An aspartate sits on a strand of the target, a bacterial UPF0033 domain-containing protein, with hydrophobic residues just before it and an arginine in the loop just after. The nanobody studied here meets this region and a nearby helix through its CDR2 and CDR3 loops.

Target: MAEIEIQATAVLDARGLLCPMPIVKIAKAMKGLEPGDVLRVLATDRGSIADVPAWAGSTGNVLLDWHQEGDALVFLLRKGGEG

Starting nanobody: DVQLVESGGGLVQPGGSLRLSCAASGFTASIYTMGWFRQAPGKEREFIGAISSTLGSVYYAVSEKGRFTISRDNSKNTLYLQMNSLRPEDTAVYYCAANPDDIVAFRSRGWDYWGQGTLVTVSS

Modelled complex:
């Protein structure tokens, strides 16, 4: 059993950043990904719980899952296909 | 100019250990995301692990969990890969990579700078 398991195409560490910086960094990271790629995002700003799903919906991306690991929030986002 | 120079490769017997070094110049290693890849003959470059720039957190490929350790010595501007319990299938050219953002890409495509590589051969 792995304690840390990498299931994404990339990971973005946005811990310690406050709104809107996690969203800004997610958007920048997505520009470097291909449709279908999965980005794992780490954040600590509690506003991300609302902001990340809203951003995904408004930009045609998919929030696959989120959960908390210790003090960090972990989001799994799939890049949508429409450019 | 950004440069990465790997060293420490060589021939080692199965079960042995090696520590690889990646000397960085032209940038401060602690503010870049840095990582290790390897490429066995006939295969694509494979992600091993990386240190993120934001918190210095280390991320490993699942397949390498527990045998490899990544560390950084900021006073020497150097990234390390400690490899233990080496097996013949670990034989590869090992590459250091870096980029200036927070993203740890698990594919080689996502990295801006690369070293020349250092060969590790694990064989009796």
């Amino acid at each position: 059993m792995a304690e840390i398991e990498i299931q994404a195409t990339a990971v973005l560490d946005a811990r310690g950043l406050l709104c809107p910086m996690p969203i800004v960094k997610i958007a920048k990271a997505m520009k470097g990904l291909e449709p279908g790629d999965v980005l794992r995002v780490l954040a600590t700003d509690r506003g991300s719980i609302a902001d990340v799903p809203a951003w995904a919906g408004s930009t045609g991306n998919v929030l696959l899952d989120w959960h908390q690991e210790g003090d960090a929030l972990v989001f799994l986002l799939r890049k949508g296909g429409e450019g | 100019d950004v440069q990465l120079v790997e060293s420490g490769g060589g021939l080692v017997q199965p079960g042995g250990s090696l520590r690889l070094s990646c000397a960085a110049s032209g940038f401060t290693a602690s503010i870049y995301t840095m990582g290790w890849f390897r490429q066995a003959p006939g295969k694509e470059r494979e992600f091993i692990g990386a240190i993120s720039s934001t918190l210095g957190s280390v991320y490993y490929a699942v397949s390498e969990k527990g045998r490899f350790t990544i560390s950084r010595d900021n006073s020497k501007n150097t990234l390390y890969l400690q490899m233990n319990s080496l097996r013949p299938e670990d034989t590869a050219v090992y590459y250091c990579a870096a980029n200036p953002d927070d993203i740890v890409a698990f594919r080689s495509r996502g990295w801006d700078y690369w070293g020349q590589g250092t060969l590790v051969t694990v064989s009796s």

All structures and outcomes here are computed from models of the interface, not measured. Numbering is sequential along each chain, and each design mutates the template, the best design so far.

What does L55Y/D102N do to the starting nanobody?

Prediction: The design ranks better and becomes the template. In CDR2, Tyr55 lies against target Arg15, as leucine did. In CDR3, Asn102 trades a salt bridge with target Lys25 for a hydrogen bond and pairs its backbone with target Asp13. That pairing may help, but neither mutation is tested alone.

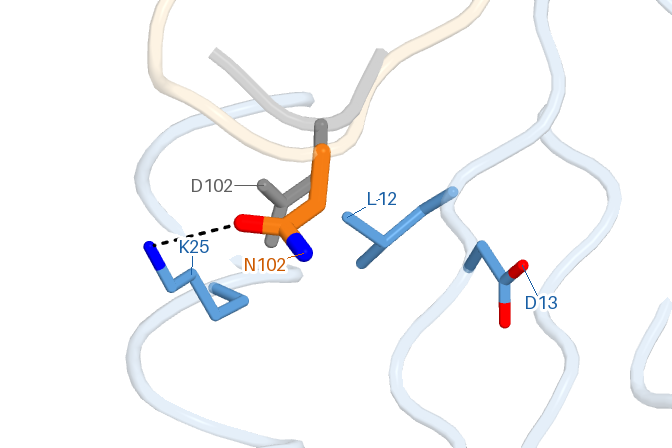
D102N, with the old side chain in gray, the new one in orange, and target Leu12, Asp13 and Lys25 in blue. In every panel, a dashed line is a polar contact in that particular model; the text counts only contacts that most of the models share.

How does S52R/V104G fare?

Prediction: It ranks far worse. In the template, binder Ser52 hydrogen-bonds to target Asp13, and binder Val104 pairs its backbone with target Val11. The mutant cannot be placed reliably, so crowding by arginine and loosening by glycine are only guesses.

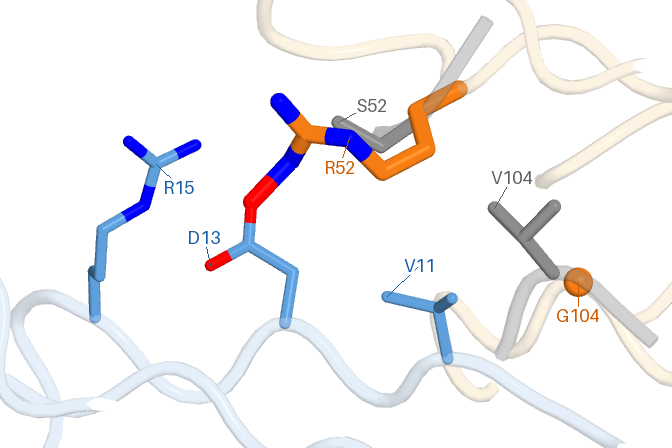
S52R/V104G with target Val11, Asp13 and Arg15.

What happens when Y55G removes a CDR2 side chain?

Prediction: Predicted affinity decreases. Packing against target Arg15 disappears, as do hydrogen bonds from binder Ser52 and Thr54 to target Asp13. A large side chain here probably helps seat the loop.

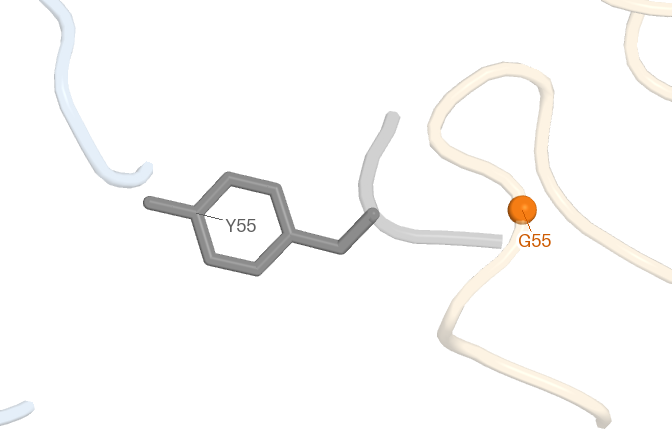
Y55G, with the old binder laid onto the new pose.

How does the target take F106R in CDR3?

Prediction: The mutation is predicted to be beneficial and is kept. Arg106 preserves the backbone bond to target Thr9, while packing shifts from target Ala8 and Val11 to Ile6. Binder framework residues join in, Phe47 against target Ile6 and Tyr60 along target Glu3 and Ile4. This may outweigh the CDR2 hydrogen bonds lost at target Asp13 and Arg15.

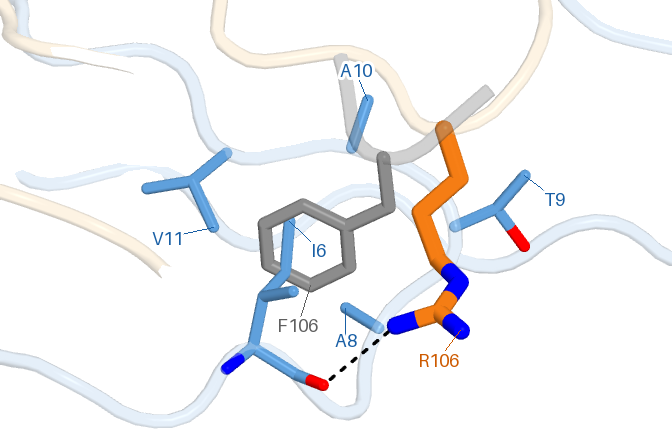
F106R with target Ile6, Ala8, Thr9 and Val11.

What follows from T54V/R109N?

Prediction: The design ranks worse. Binder position 54 loses contact with target Asp13. Asn109, short and neutral, gives up arginine's salt bridge to target Glu34 and hydrogen bond to the target Lys31 backbone. The new framework contacts also vanish, and either mutation could be responsible.

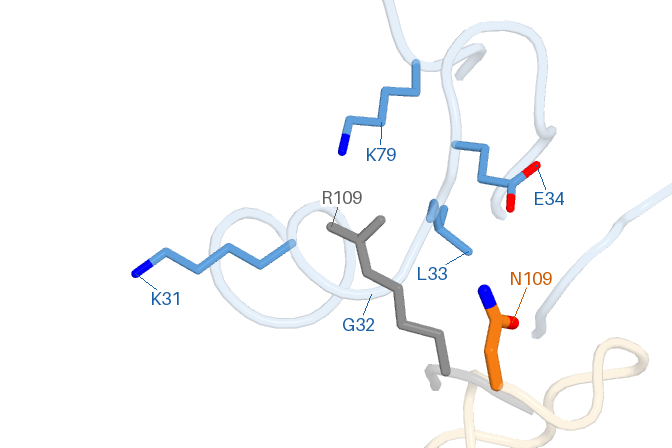
R109N with target Lys31, Gly32 and Glu34.

And R107Y, which swaps a charge for a ring?

Prediction: It is predicted to be deleterious. Binder Tyr107 touches target Thr9 and Leu33 but cannot replace arginine's salt bridge to target Asp37. This acidic patch seems to prefer a positive partner.

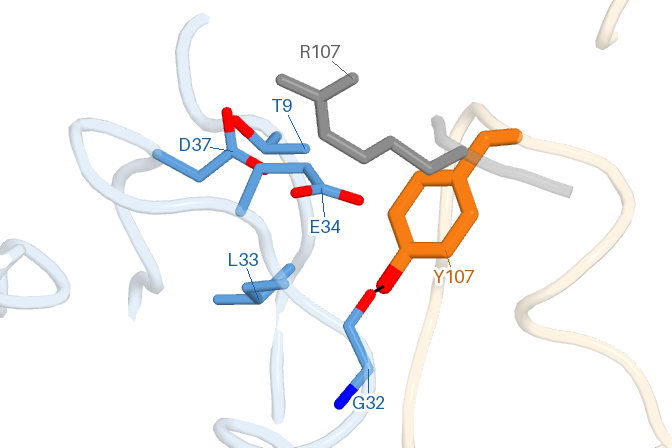
R107Y with target Thr9, Leu33, Glu34 and Asp37.

What does V58I do in CDR2?

Prediction: Predicted affinity is essentially unchanged, so valine stays. Both residues bond to target Ala2 and Ile4 through the backbone, which may explain why an extra carbon matters little.

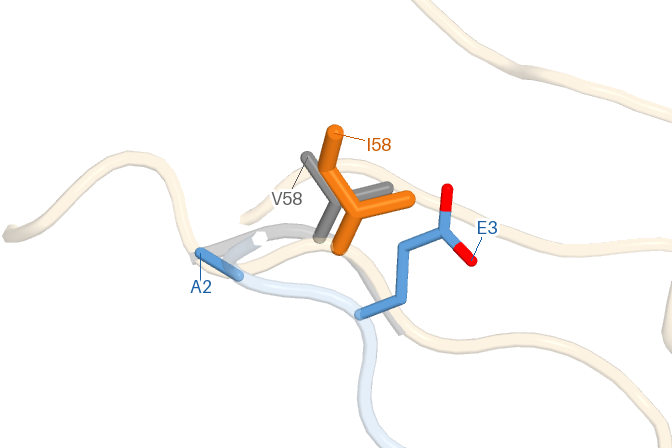
V58I beside target Ala2 and Glu3.

Next door, what is the effect of S57D?

Prediction: Predicted affinity increases, and the template takes the mutation. Where serine only grazed the target, Asp57 forms a salt bridge with target Arg15, hydrogen-bonds to the Ala2 backbone and rests against Ile4. These gains apparently exceed the cost of approaching the negative target Asp13.

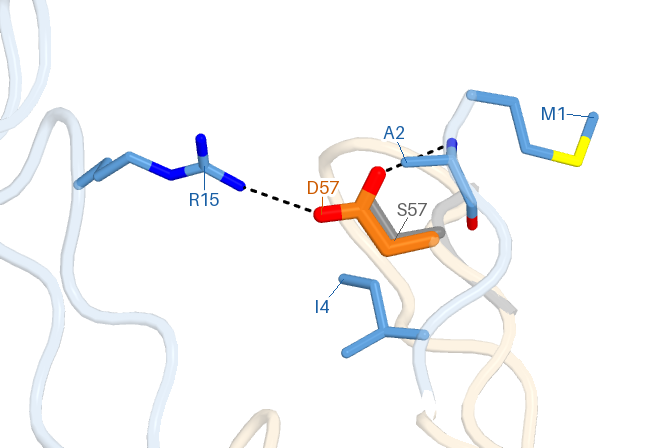
S57D with target Ala2, Ile4 and Arg15.

How does S52A/A105P compare?

Prediction: It ranks far worse. Neither position has much contact before or after, so direct contacts explain little, although binder Asp57 leaves target Ile4. Proline may distort the CDR3 backbone between two residues that pair with the target.

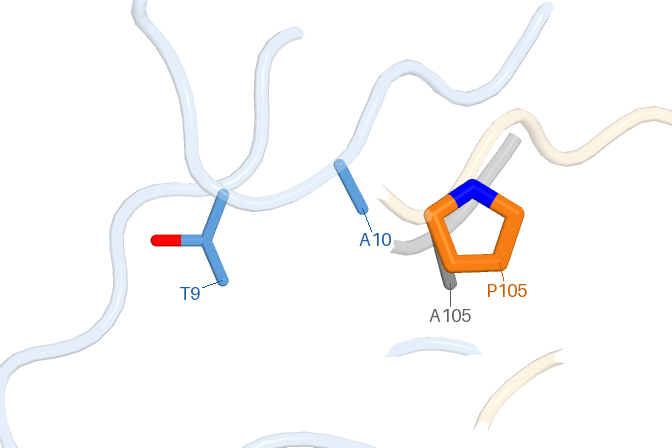
A105P beside target Thr9 and Ala10.

What comes of Y55E/D57Y/Y59W/R109M?

Prediction: Predicted affinity decreases sharply. Binder positions 55 and 57 both release target Arg15, and Met109 has no salt bridge to target Glu34. Binder Tyr57 and Trp59 touch target Val11, but position 59 loses target Ile4 and Ile6. No single loss can be given the blame.

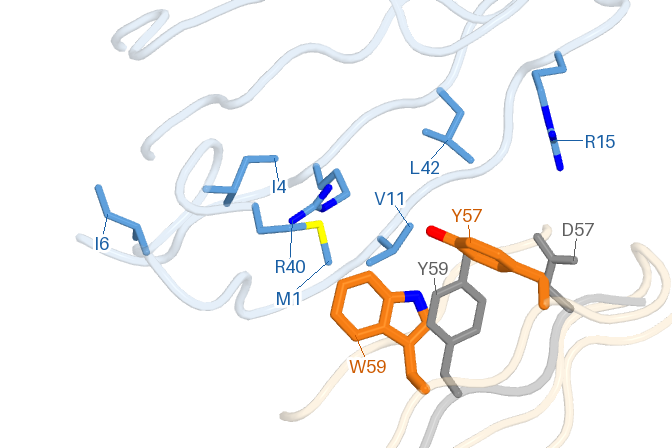
D57Y/Y59W with target Ile4, Ile6, Val11 and Arg15.

What about P100D/N102G in CDR3?

Prediction: The pair is predicted to be deleterious. Binder Gly102 keeps the backbone pairing with target Asp13 but loses asparagine's packing and additional hydrogen bond there. Binder Asp100 finds no lasting partner, despite nearby target lysines. Both mutations may also loosen the loop.

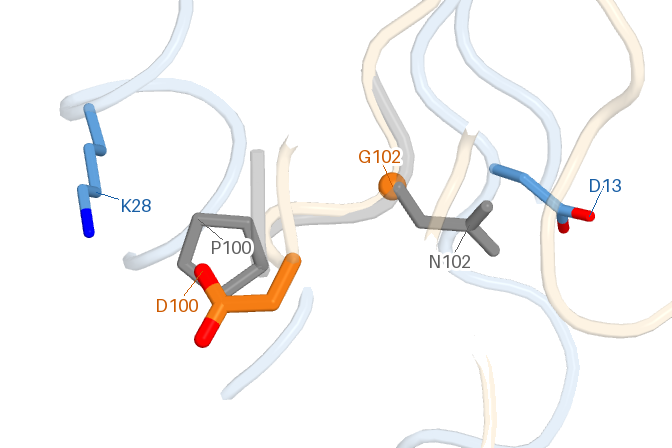
P100D/N102G with target Asp13 and Lys28.

How does a run of CDR3 mutations, I103L/V104I/A105S/R106T, turn out?

Prediction: It ranks better and becomes the template. Binder Leu103 reaches target Leu12 as well as Ala29, Ile104 keeps the backbone bond to target Val11, and Ser105 makes only light contact. Binder Thr106 adds a hydrogen bond to the target Thr9 backbone. The added packing and bond are plausible contributors, though neither is isolated.

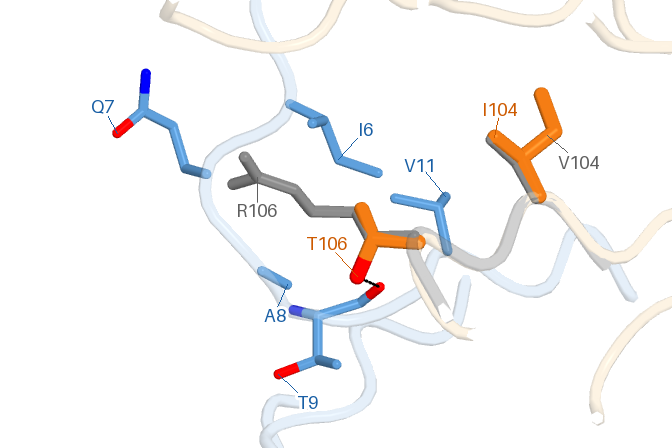
V104I/R106T with target Ile6, Thr9 and Val11.

Where does Y55G/N102D/L103I/R107G land?

Prediction: It ranks far worse, and the model settles on no trustworthy arrangement. The glycines remove side chains that met target Asp13 and Arg15 from CDR2, and target Glu34 and Asp37 from CDR3. That fits earlier losses at binder positions 55 and 107, but the two reversions may also contribute.

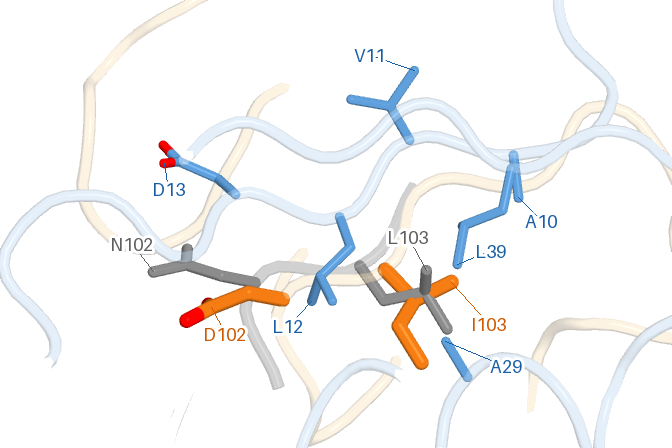
N102D/L103I with target Leu12, Asp13 and Ala29.

What do the rings of N102H/S105W bring?

Prediction: They are predicted to be strongly deleterious. Binder His102 retains the contacts with target Asp13, and Trp105 gains packing against target Ala10, Gly32 and Leu33. However, binder Asp101 loses its salt bridges to target Lys25 and Lys28, suggesting that the added bulk shifts CDR3 off the helix.

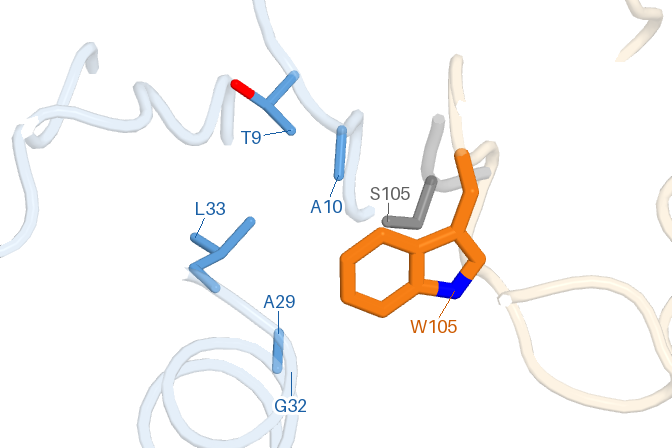
S105W with target Ala10, Gly32 and Leu33.

How does Y55F/S105T do?

Prediction: It ranks about level with the template and is not kept. Binder Phe55 holds target Arg15 but leaves Asp13, while binder Thr105 settles against target Ala10. The tyrosine hydroxyl looks dispensable, unless small effects cancel.

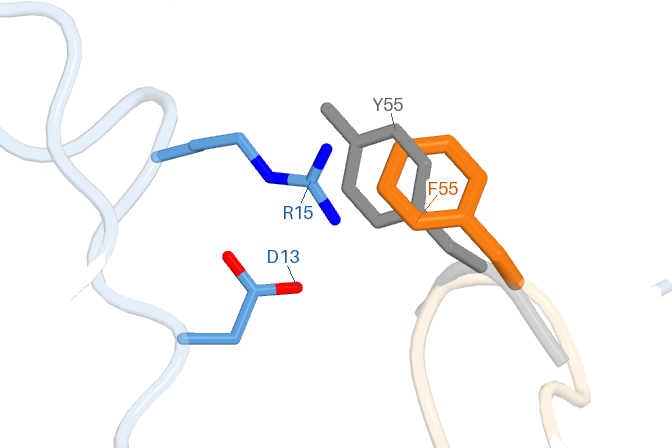
Y55F beside target Asp13 and Arg15.

What results from I104F?

Prediction: Predicted affinity decreases steeply. Binder Phe104 keeps its backbone bond and adds packing against target Ile6 and Val11. Yet binder Tyr59 loses target Ile6, and binder Asp101 loses target Lys28, so the ring probably displaces more useful contacts.

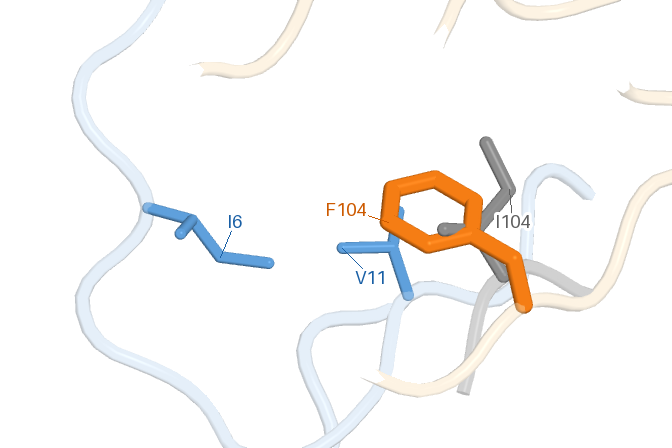
I104F with target Ile6 and Val11.

Back in CDR2, what does G56D change?

Prediction: It is predicted to be neutral, and glycine stays. Binder Asp56 rests against target Met1, which glycine only brushed. Contact with a chain end, often mobile, may be worth little.

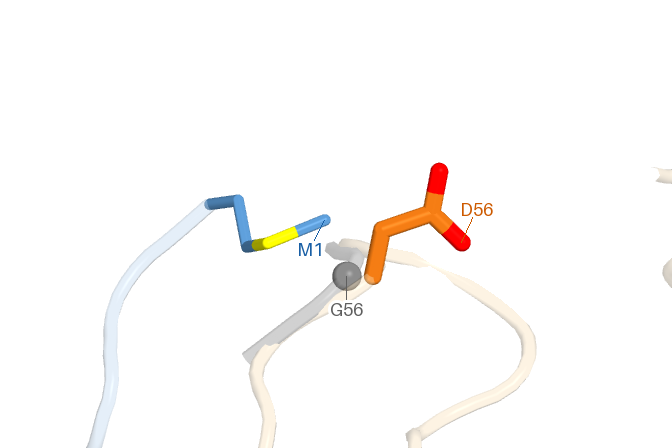
G56D beside target Met1.

What if the side chain is hydrophobic, as in G56M?

Prediction: The ranking hardly moves, and the template stands. Binder Met56 also meets target Met1, so this position seems tolerant of quite different chemistry.

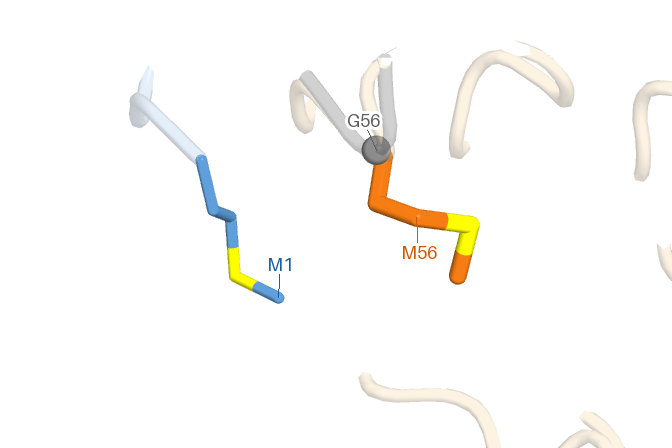
G56M beside target Met1.

How does D101F/I104F fare?

Prediction: The design ranks far worse. Binder Phe101 forfeits the salt bridges to target Lys25 and Lys28, and binder Tyr59 again loses target Ile6 as Phe104 reaches it. Since I104F alone ranks far worse, the share due to D101F is unknown.

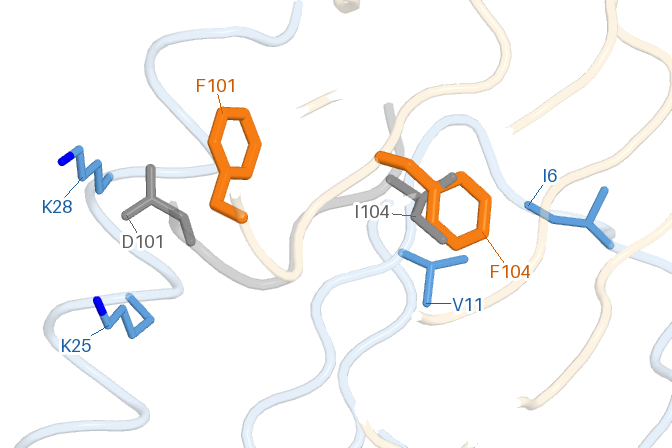
D101F/I104F with target Ile6, Val11, Lys25 and Lys28.

The best design overall carries L55Y/S57D/D102N/I103L/V104I/A105S/F106T. It ranks far better than the start, and its interface is modelled with confidence.

Final nanobody: DVQLVESGGGLVQPGGSLRLSCAASGFTASIYTMGWFRQAPGKEREFIGAISSTYGDVYYAVSEKGRFTISRDNSKNTLYLQMNSLRPEDTAVYYCAANPDNLISTRSRGWDYWGQGTLVTVSS

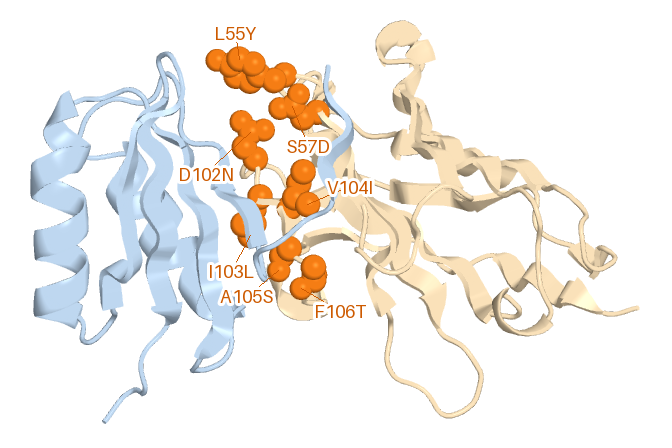
The final complex, with the target in pale blue, the binder in pale orange and side chains that differ from the start as orange spheres.

The predictions favor a binder that pairs its backbone with two stretches of this target. Binder Val58 and Tyr60 run along target Ala2, Ile4 and Ile6, while binder Asn102, Ile104 and Thr106 follow target Asp13, Val11 and Thr9. The favored packing comes from a ring at binder position 55 against target Arg15, binder Tyr59 over target Ile4, Ile6 and Val11, and medium aliphatic side chains at binder positions 103 and 104.

Around this core, the predictions favor complementary charges: binder Asp57 for target Arg15, binder Asp101 for target Lys25 and Lys28, and binder Arg107 for target Glu34 and Asp37, with binder Arg109 at the end of the target helix. Binder positions 56 and 58 tolerate the mutations tried. The predictions disfavor glycine at binder position 55, phenylalanine at 104 and loss of the positive charge at 107. Proline and tryptophan at binder position 105 also look risky, though each appears only alongside another mutation.